A binder for the bacterial WG repeat-containing protein faced a site of mixed chemistry. The target's strands presented leucine and aromatic side chains, while its loops offered charged groups and backbone that could hydrogen-bond to water as readily as to a partner.

The target sequence was: MIVRQARRPAPASGRFARSLALLGVLASSSALAQAPACKLLTDEHGLWPLPNCEVVDHRPKIQPDTLKDLNFDDHGLAVVYADQGFHYVDRKGRSLPVLTWDNGPETPEEGLLRGRVGNRVGYFDLTFRQVVPGTFDFAWPFRDGVAEVCNGCRRGTPDGDGHTPMEGGERFRIDRSGRRVK

The starting design, a 93-residue helical minibinder, was: NKIIESLAEEYLEVVEEYLGEDSPQYKWVARNFAAVLESLGSANFAKIQISHVYKKSLEFIPSPEFRKKLRKIKRKITQAIGPSKDDLQGPSE

Co-folded model of the target and the binder:
Amino acid sequence: MIVRQARRPAPASGRFARSLALLGVLASSSALAQAPACKLLTDEHGLWPLPNCEVVDHRPKIQPDTLKDLNFDDHGLAVVYADQGFHYVDRKGRSLPVLTWDNGPETPEEGLLRGRVGNRVGYFDLTFRQVVPGTFDFAWPFRDGVAEVCNGCRRGTPDGDGHTPMEGGERFRIDRSGRRVK
Amino acid sequence: NKIIESLAEEYLEVVEEYLGEDSPQYKWVARNFAAVLESLGSANFAKIQISHVYKKSLEFIPSPEFRKKLRKIKRKITQAIGPSKDDLQGPSE
């Protein structure tokens, strides 16, 4: 069985349409059909194009009419994939770049999102305010008011499911104020 | 990409064995696996797509035997796609 389903093939066209393709009209159409700047992660199609959205300064910028129609959760947040990563977006169009979790978007843990700050990680509340500064090379979710973080850590060998652990460096625990704890 | 296409065929053969090629669920998996192949230009996109397809496949068939077979193929596909920035640390659930 060939992996073939609802592919969007080029239309089979008559002699007239093929002549237009030879004149480079389809080449212009192909350029217009390149990958969209923003996507949603949908249940029916996985990553799916989000129109009226572009990347500006590494953030999704979404036209107002499209923004209001996003699938906002009970916290007033929606998820958008843009600039090679997931972002949370609020109803005002503000955004926070977040970590990927199990090849999907970061989920809040104890009211916090792990936000990307350059190549580092910090903790942000659901209004996108910084709670713990993004000074860690990696950070794990909070559990019972404590989170594990590391500096000088790097990627290790992928596990059996293809997830790559962080290894080495100094691992330590912090509270919600970012202070090291036992 | 010949390796990933061969693995996609292997994946779909397993799914077809359990669901049959006429089922709406098999057709969903086949369609969304085509999206995986179309996403291979970006390791991040491809991994997000294959993870989505894999999770839905397990929802369609809650069988330990099916999960064991499919996980082996999914792991090979993920390895063939290669490393990406966003594959750091995730739960296996």

All structures were computed, and every effect on binding came from a calculation rather than an experiment.

The mutation R31N replaced an arginine in binder helix 2 that formed a salt bridge with target Glu44. Predicted affinity decreased, and the starting design was retained. Asn31 found no lasting partner and the binder shifted, probably because a short, neutral amide could supply neither the reach nor the charge of arginine.

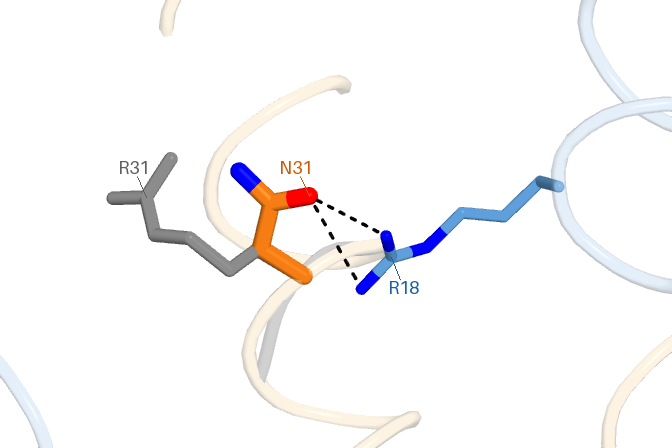
R31N is shown near target Arg18, with the old binder overlaid on the new pose, the old side chain gray, the new one orange and target residues blue. Throughout, dashed lines are the polar contacts of just the one model drawn; the text counts only contacts that most of the models share.

In the binder's C-terminal loop, L88D altered a leucine that lay against target Phe138, Arg155, Thr164 and Met166. The change was expected to enhance affinity, and this variant became the best design so far. In a shifted pose, Asp88 met target Thr100, Asp102 and Asn103, hydrogen-bonding to the backbone of the latter two and to the Asn103 side chain, while its own backbone paired with that of Thr164. A carboxylate is a good hydrogen-bond acceptor, which here apparently outweighed the lost nonpolar packing.

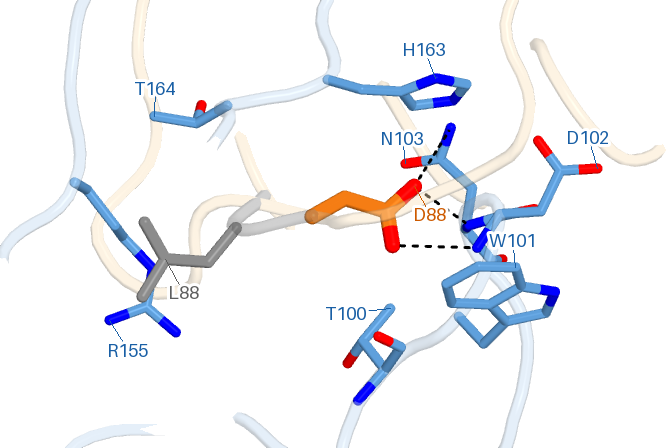
L88D is shown with target Thr100, Asp102, Asn103, Arg155 and Thr164.

In the same loop, K85T replaced a lysine that had no stable partner on the target. Predicted affinity increased, and the mutation was carried forward. The Thr85 backbone hydrogen-bonded to target Arg155, and as the pose adjusted, binder Ser42 and Lys47 bonded to target Gln84 and Asn103, respectively, although other loop bonds were lost. The branched threonine may have acted through loop conformation.

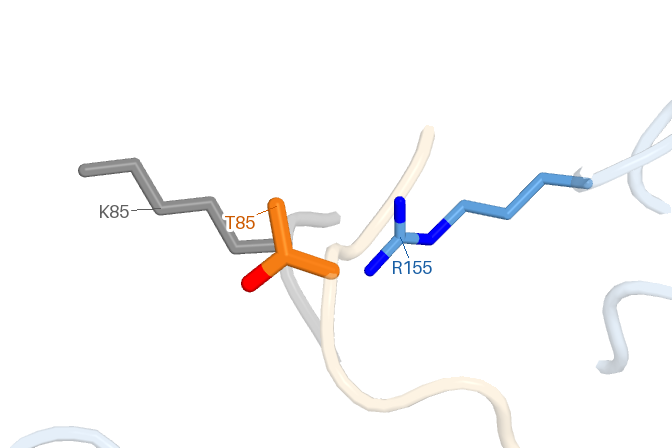
K85T is shown beside target Arg155.

E21K, in a binder loop, and E38R, in helix 2, together reversed two charges that made no lasting target contact. Predicted affinity was essentially unchanged, and neither was kept. The new side chains also stayed free, though the pose moved and hydrogen bonds to target Gln84 lapsed.

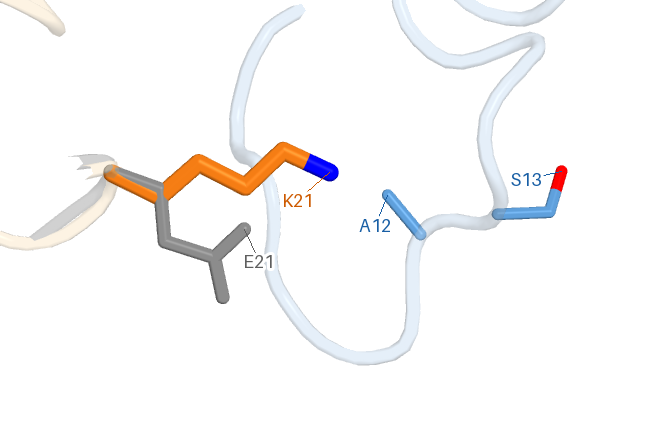
E21K is shown with target Ala12 and Ser13.

I48L exchanged one isomer for another in binder helix 3, where Ile48 nestled against target Leu47, Tyr81, Phe86 and Asn103. The mutation was expected to reduce affinity sharply and was set aside. Leu48 touched the same residues, while hydrogen bonds to target Gln84 and His163 disappeared elsewhere. The local contacts did not explain so large an effect, but the patch may have been sensitive to where the side chain branched.

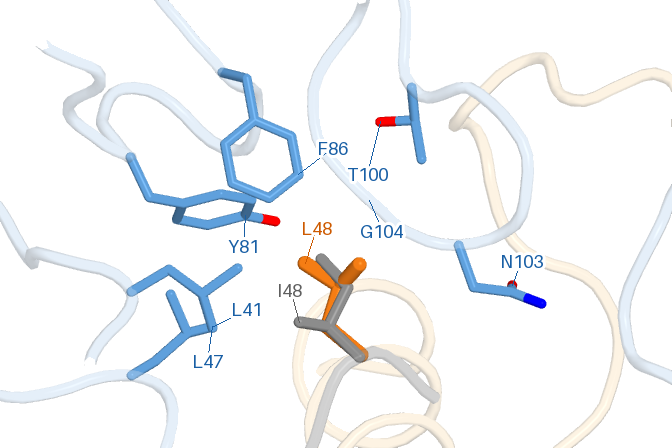
I48L is shown among target Leu41, Leu47, Tyr81, Phe86 and Asn103.

D86Y and Q89L were combined in the binder's C-terminal loop. Asp86 had rested on target Thr100, while Gln89 had contacted target Trp101, Phe138 and Pro165 and hydrogen-bonded to the Thr164 backbone. Predicted affinity fell below that of the best design so far, and the pair was dropped. Tyr86 stayed on Thr100 and bonded to target Asn103, but Leu89 merely leaned on Thr164, and helix 3 lost contacts as the pose changed. Losing the glutamine's interactions was a plausible cost, though the two effects could not be separated.

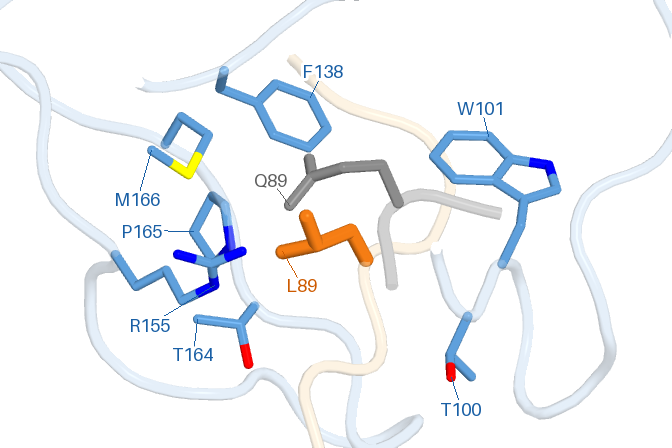
Q89L is shown with target Trp101, Phe138, Thr164 and Pro165.

I48E substituted glutamate for the isoleucine that lay against target Leu47, Tyr81, Phe86 and Asn103. Predicted affinity decreased steeply, and Ile48 was retained. This variant could not be placed reliably on the target, so its contacts were unknown. Stripping water from a carboxylate to bury it among largely nonpolar groups was probably too costly.

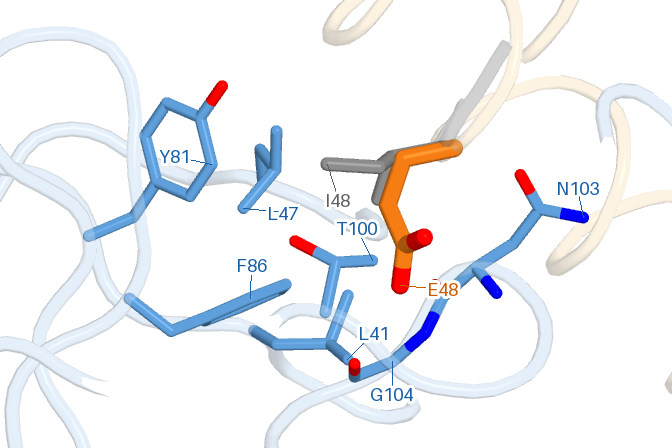
The I48E variant is overlaid on the earlier pose near target Leu47, Tyr81 and Phe86.

Q89I changed only the loop glutamine that touched target Trp101, Phe138 and Pro165 and bonded to Thr164. This mutation was expected to reduce affinity, so Gln89 stayed. Ile89 lay against target Phe138, Thr164, Pro165 and Met166, without the hydrogen bond or the Trp101 contact. Packing seemed a poor substitute for a polar link to the target backbone here.

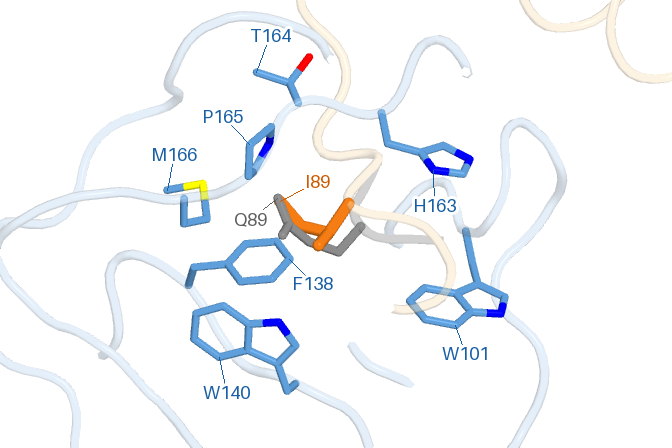
Q89I is shown with target Trp101, Phe138, Thr164, Pro165 and Met166.

In binder helix 3, F45E replaced a ring that rested on target Lys39, Leu47 and Tyr81. Predicted affinity increased greatly, making this the best design so far. Glu45 kept those neighbors and added a salt bridge to Lys39 and a hydrogen bond to target Gln84, although some contacts lapsed elsewhere. Its methylene groups probably preserved the packing while its tip answered the lysine's charge.

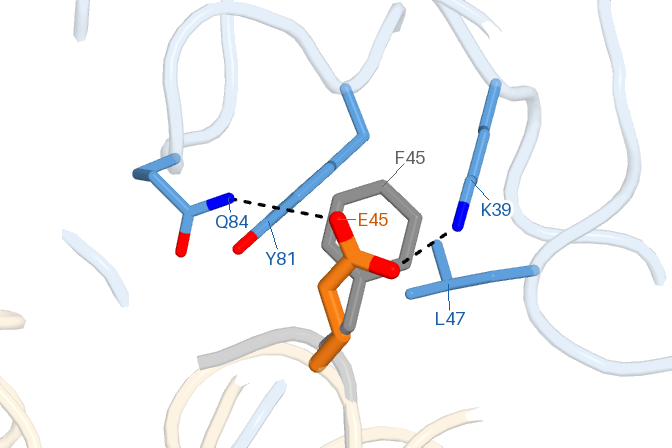
F45E is shown with target Lys39, Leu47, Tyr81 and Gln84.

G90Y put a side chain on a loop glycine whose backbone bonded to target His163. Little change in affinity was expected, and glycine remained. Tyr90 kept the bond and lay against target Trp101, Asp102 and His163, so added contact alone brought no evident gain.

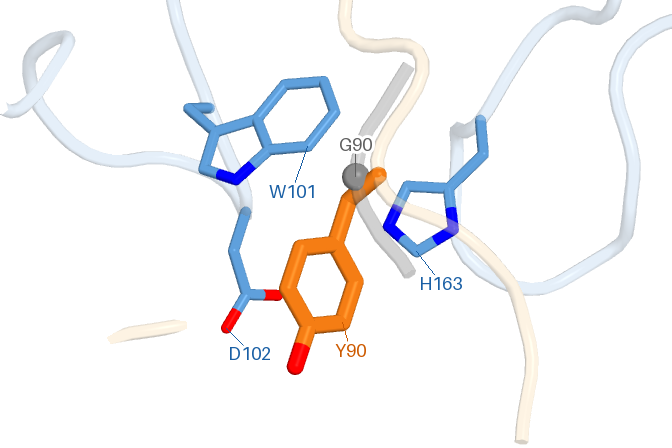
G90Y is shown with target Trp101, Asp102 and His163.

S39L and D86L paired a mutation at an unengaged helix 2 serine with one at the loop aspartate that touched target Thr100 and, through its backbone, Arg155. Together they were expected to enhance affinity, and both were adopted. In a shifted pose, Leu39 reached target Leu47 and binder Ile48 reached target Leu41, while Leu86 kept only the backbone bond. A broader nonpolar cluster was a plausible cause, but neither mutation was tested alone.

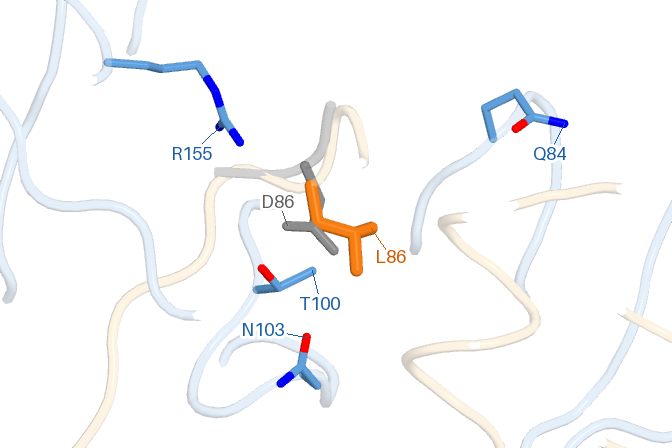
D86L is shown with target Gln84, Thr100, Asn103 and Arg155.

P91I replaced a loop proline that sat against target Trp101 and Asp102. Predicted affinity held level, and proline stayed. Ile91 only grazed those residues and target His163, suggesting that close packing here contributed little.

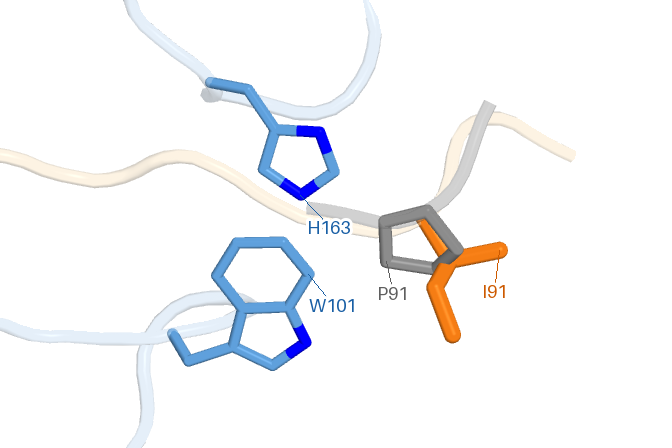
P91I is shown near target Trp101 and His163.

E9Q neutralized a helix 1 glutamate with no regular target partner. No appreciable effect on affinity was predicted, and the mutation was not kept. Gln9 was likewise unengaged, though binder Asp87 gained contact with target Arg116.

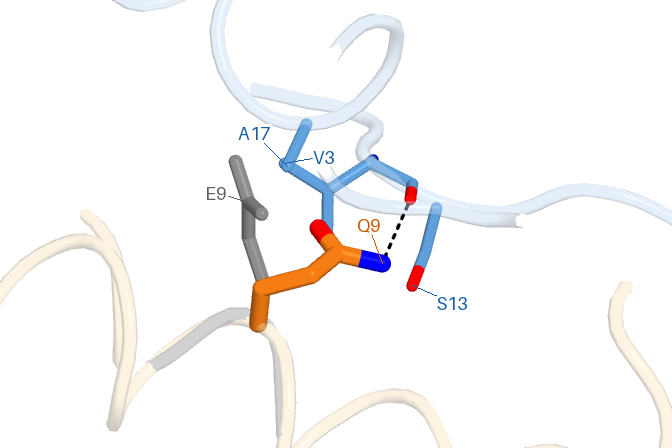
E9Q is shown with target Val3, Ser13 and Ala17.

F33L removed a helix 2 ring that made no persistent target contact. The variant roughly matched the best design so far in predicted affinity and was left aside. Leu33 also stayed off the target, which probably explained the tolerance.

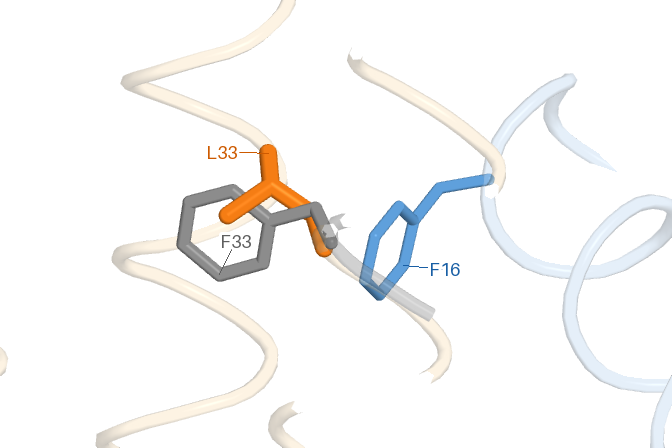
F33L is shown near target Phe16.

In binder helix 4, T78F enlarged a threonine that brushed target Asp161 and Gly162. Affinity was expected to stay about the same, so Thr78 remained. Phe78 packed more fully on those residues, but that polar loop perhaps offered a ring little reward.

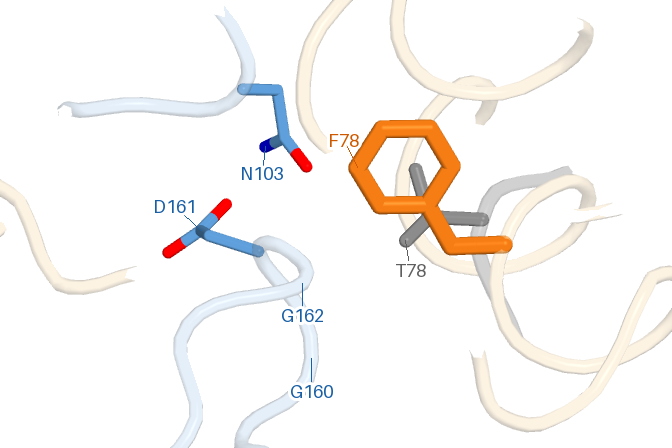
T78F is shown with target Gly160, Asp161 and Gly162.

N32A and N44Y replaced asparagines in helices 2 and 3. Binder Asn32 had bonded to the backbone of target Glu44 and touched His45, while binder Asn44 had bonded to the backbone of target Gln84. Predicted affinity decreased, and both asparagines were retained. Ala32 lost contact, while Tyr44 lay against target Tyr81 and bonded to Thr100. The pose moved, breaking the salt bridge from binder Arg31. The lost polar links probably outweighed the new ones, though neither mutation could be singled out.

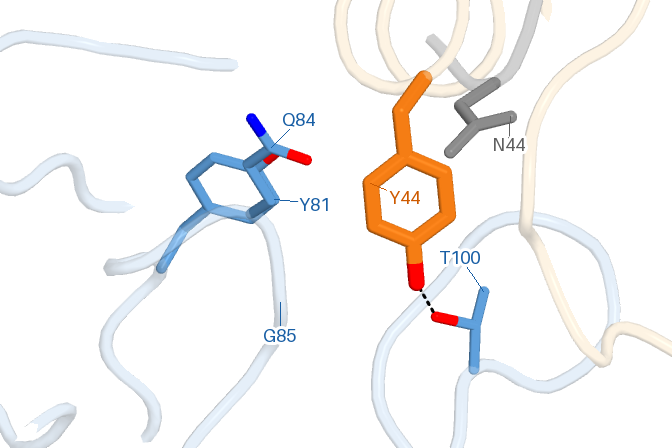
N44Y is shown with target Tyr81, Gln84 and Thr100.

A34K introduced a charge at a helix 2 alanine with no stable target contact. Predicted affinity scarcely moved, and alanine stayed. Lys34 found no partner either, presumably remaining in water.

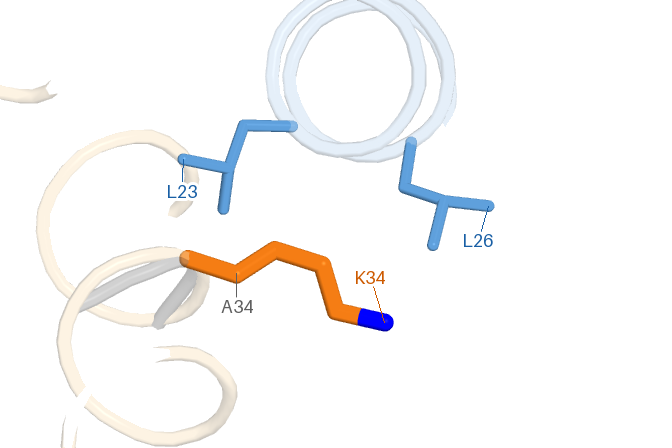
A34K is shown near target Leu23 and Leu26.

A30R lengthened another unengaged alanine in that helix. It was expected to leave affinity much as it was and was not adopted. Arg30 only skimmed target Leu23, which offered no complementary charge.

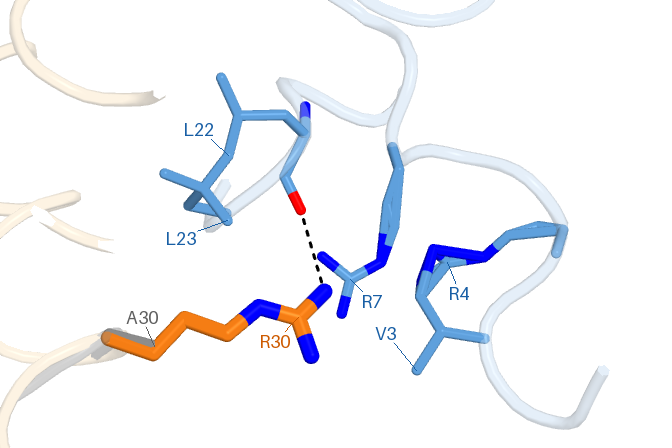
A30R is shown with target Arg4, Arg7, Leu22 and Leu23.

The best design overall carried S39L, F45E, K85T, D86L and L88D. Its interface was modelled with confidence, and its predicted affinity was far above that of the start.

Its sequence was: NKIIESLAEEYLEVVEEYLGEDSPQYKWVARNFAAVLELLGSANEAKIQISHVYKKSLEFIPSPEFRKKLRKIKRKITQAIGPSTLDDQGPSE

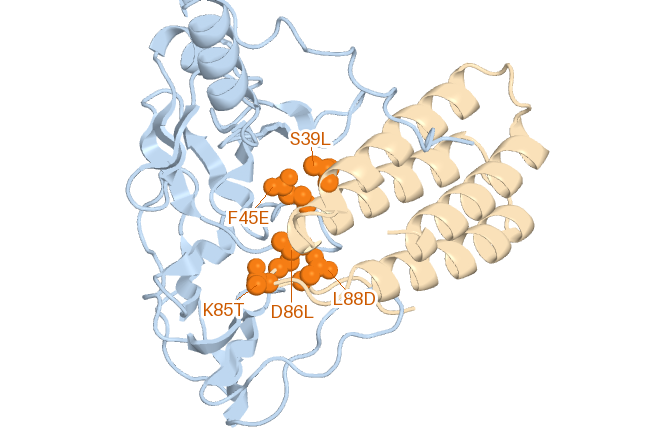
The final complex is shown with the target pale blue, the binder pale orange and side chains that differ from the start as orange spheres.

The predictions favored a small nonpolar center surrounded by matched polar groups. Binder position 48 called for isoleucine against target Leu47, Tyr81 and Phe86, with binder Leu39 alongside, and position 45 for glutamate facing target Lys39. In the binder loop, Asp88 and Gln89 were preferred to aliphatic residues, apparently for their hydrogen bonds to target backbone, and threonine was preferred to lysine at 85. The calculations also favored keeping binder Arg31 opposite target Glu44, and the Asn32 and Asn44 pair. They argued against a charge or altered branching at 48 and against trading the loop's hydrogen bonds for packing, and they gave no clear reward for peripheral aromatic bulk or for charge changes away from the interface.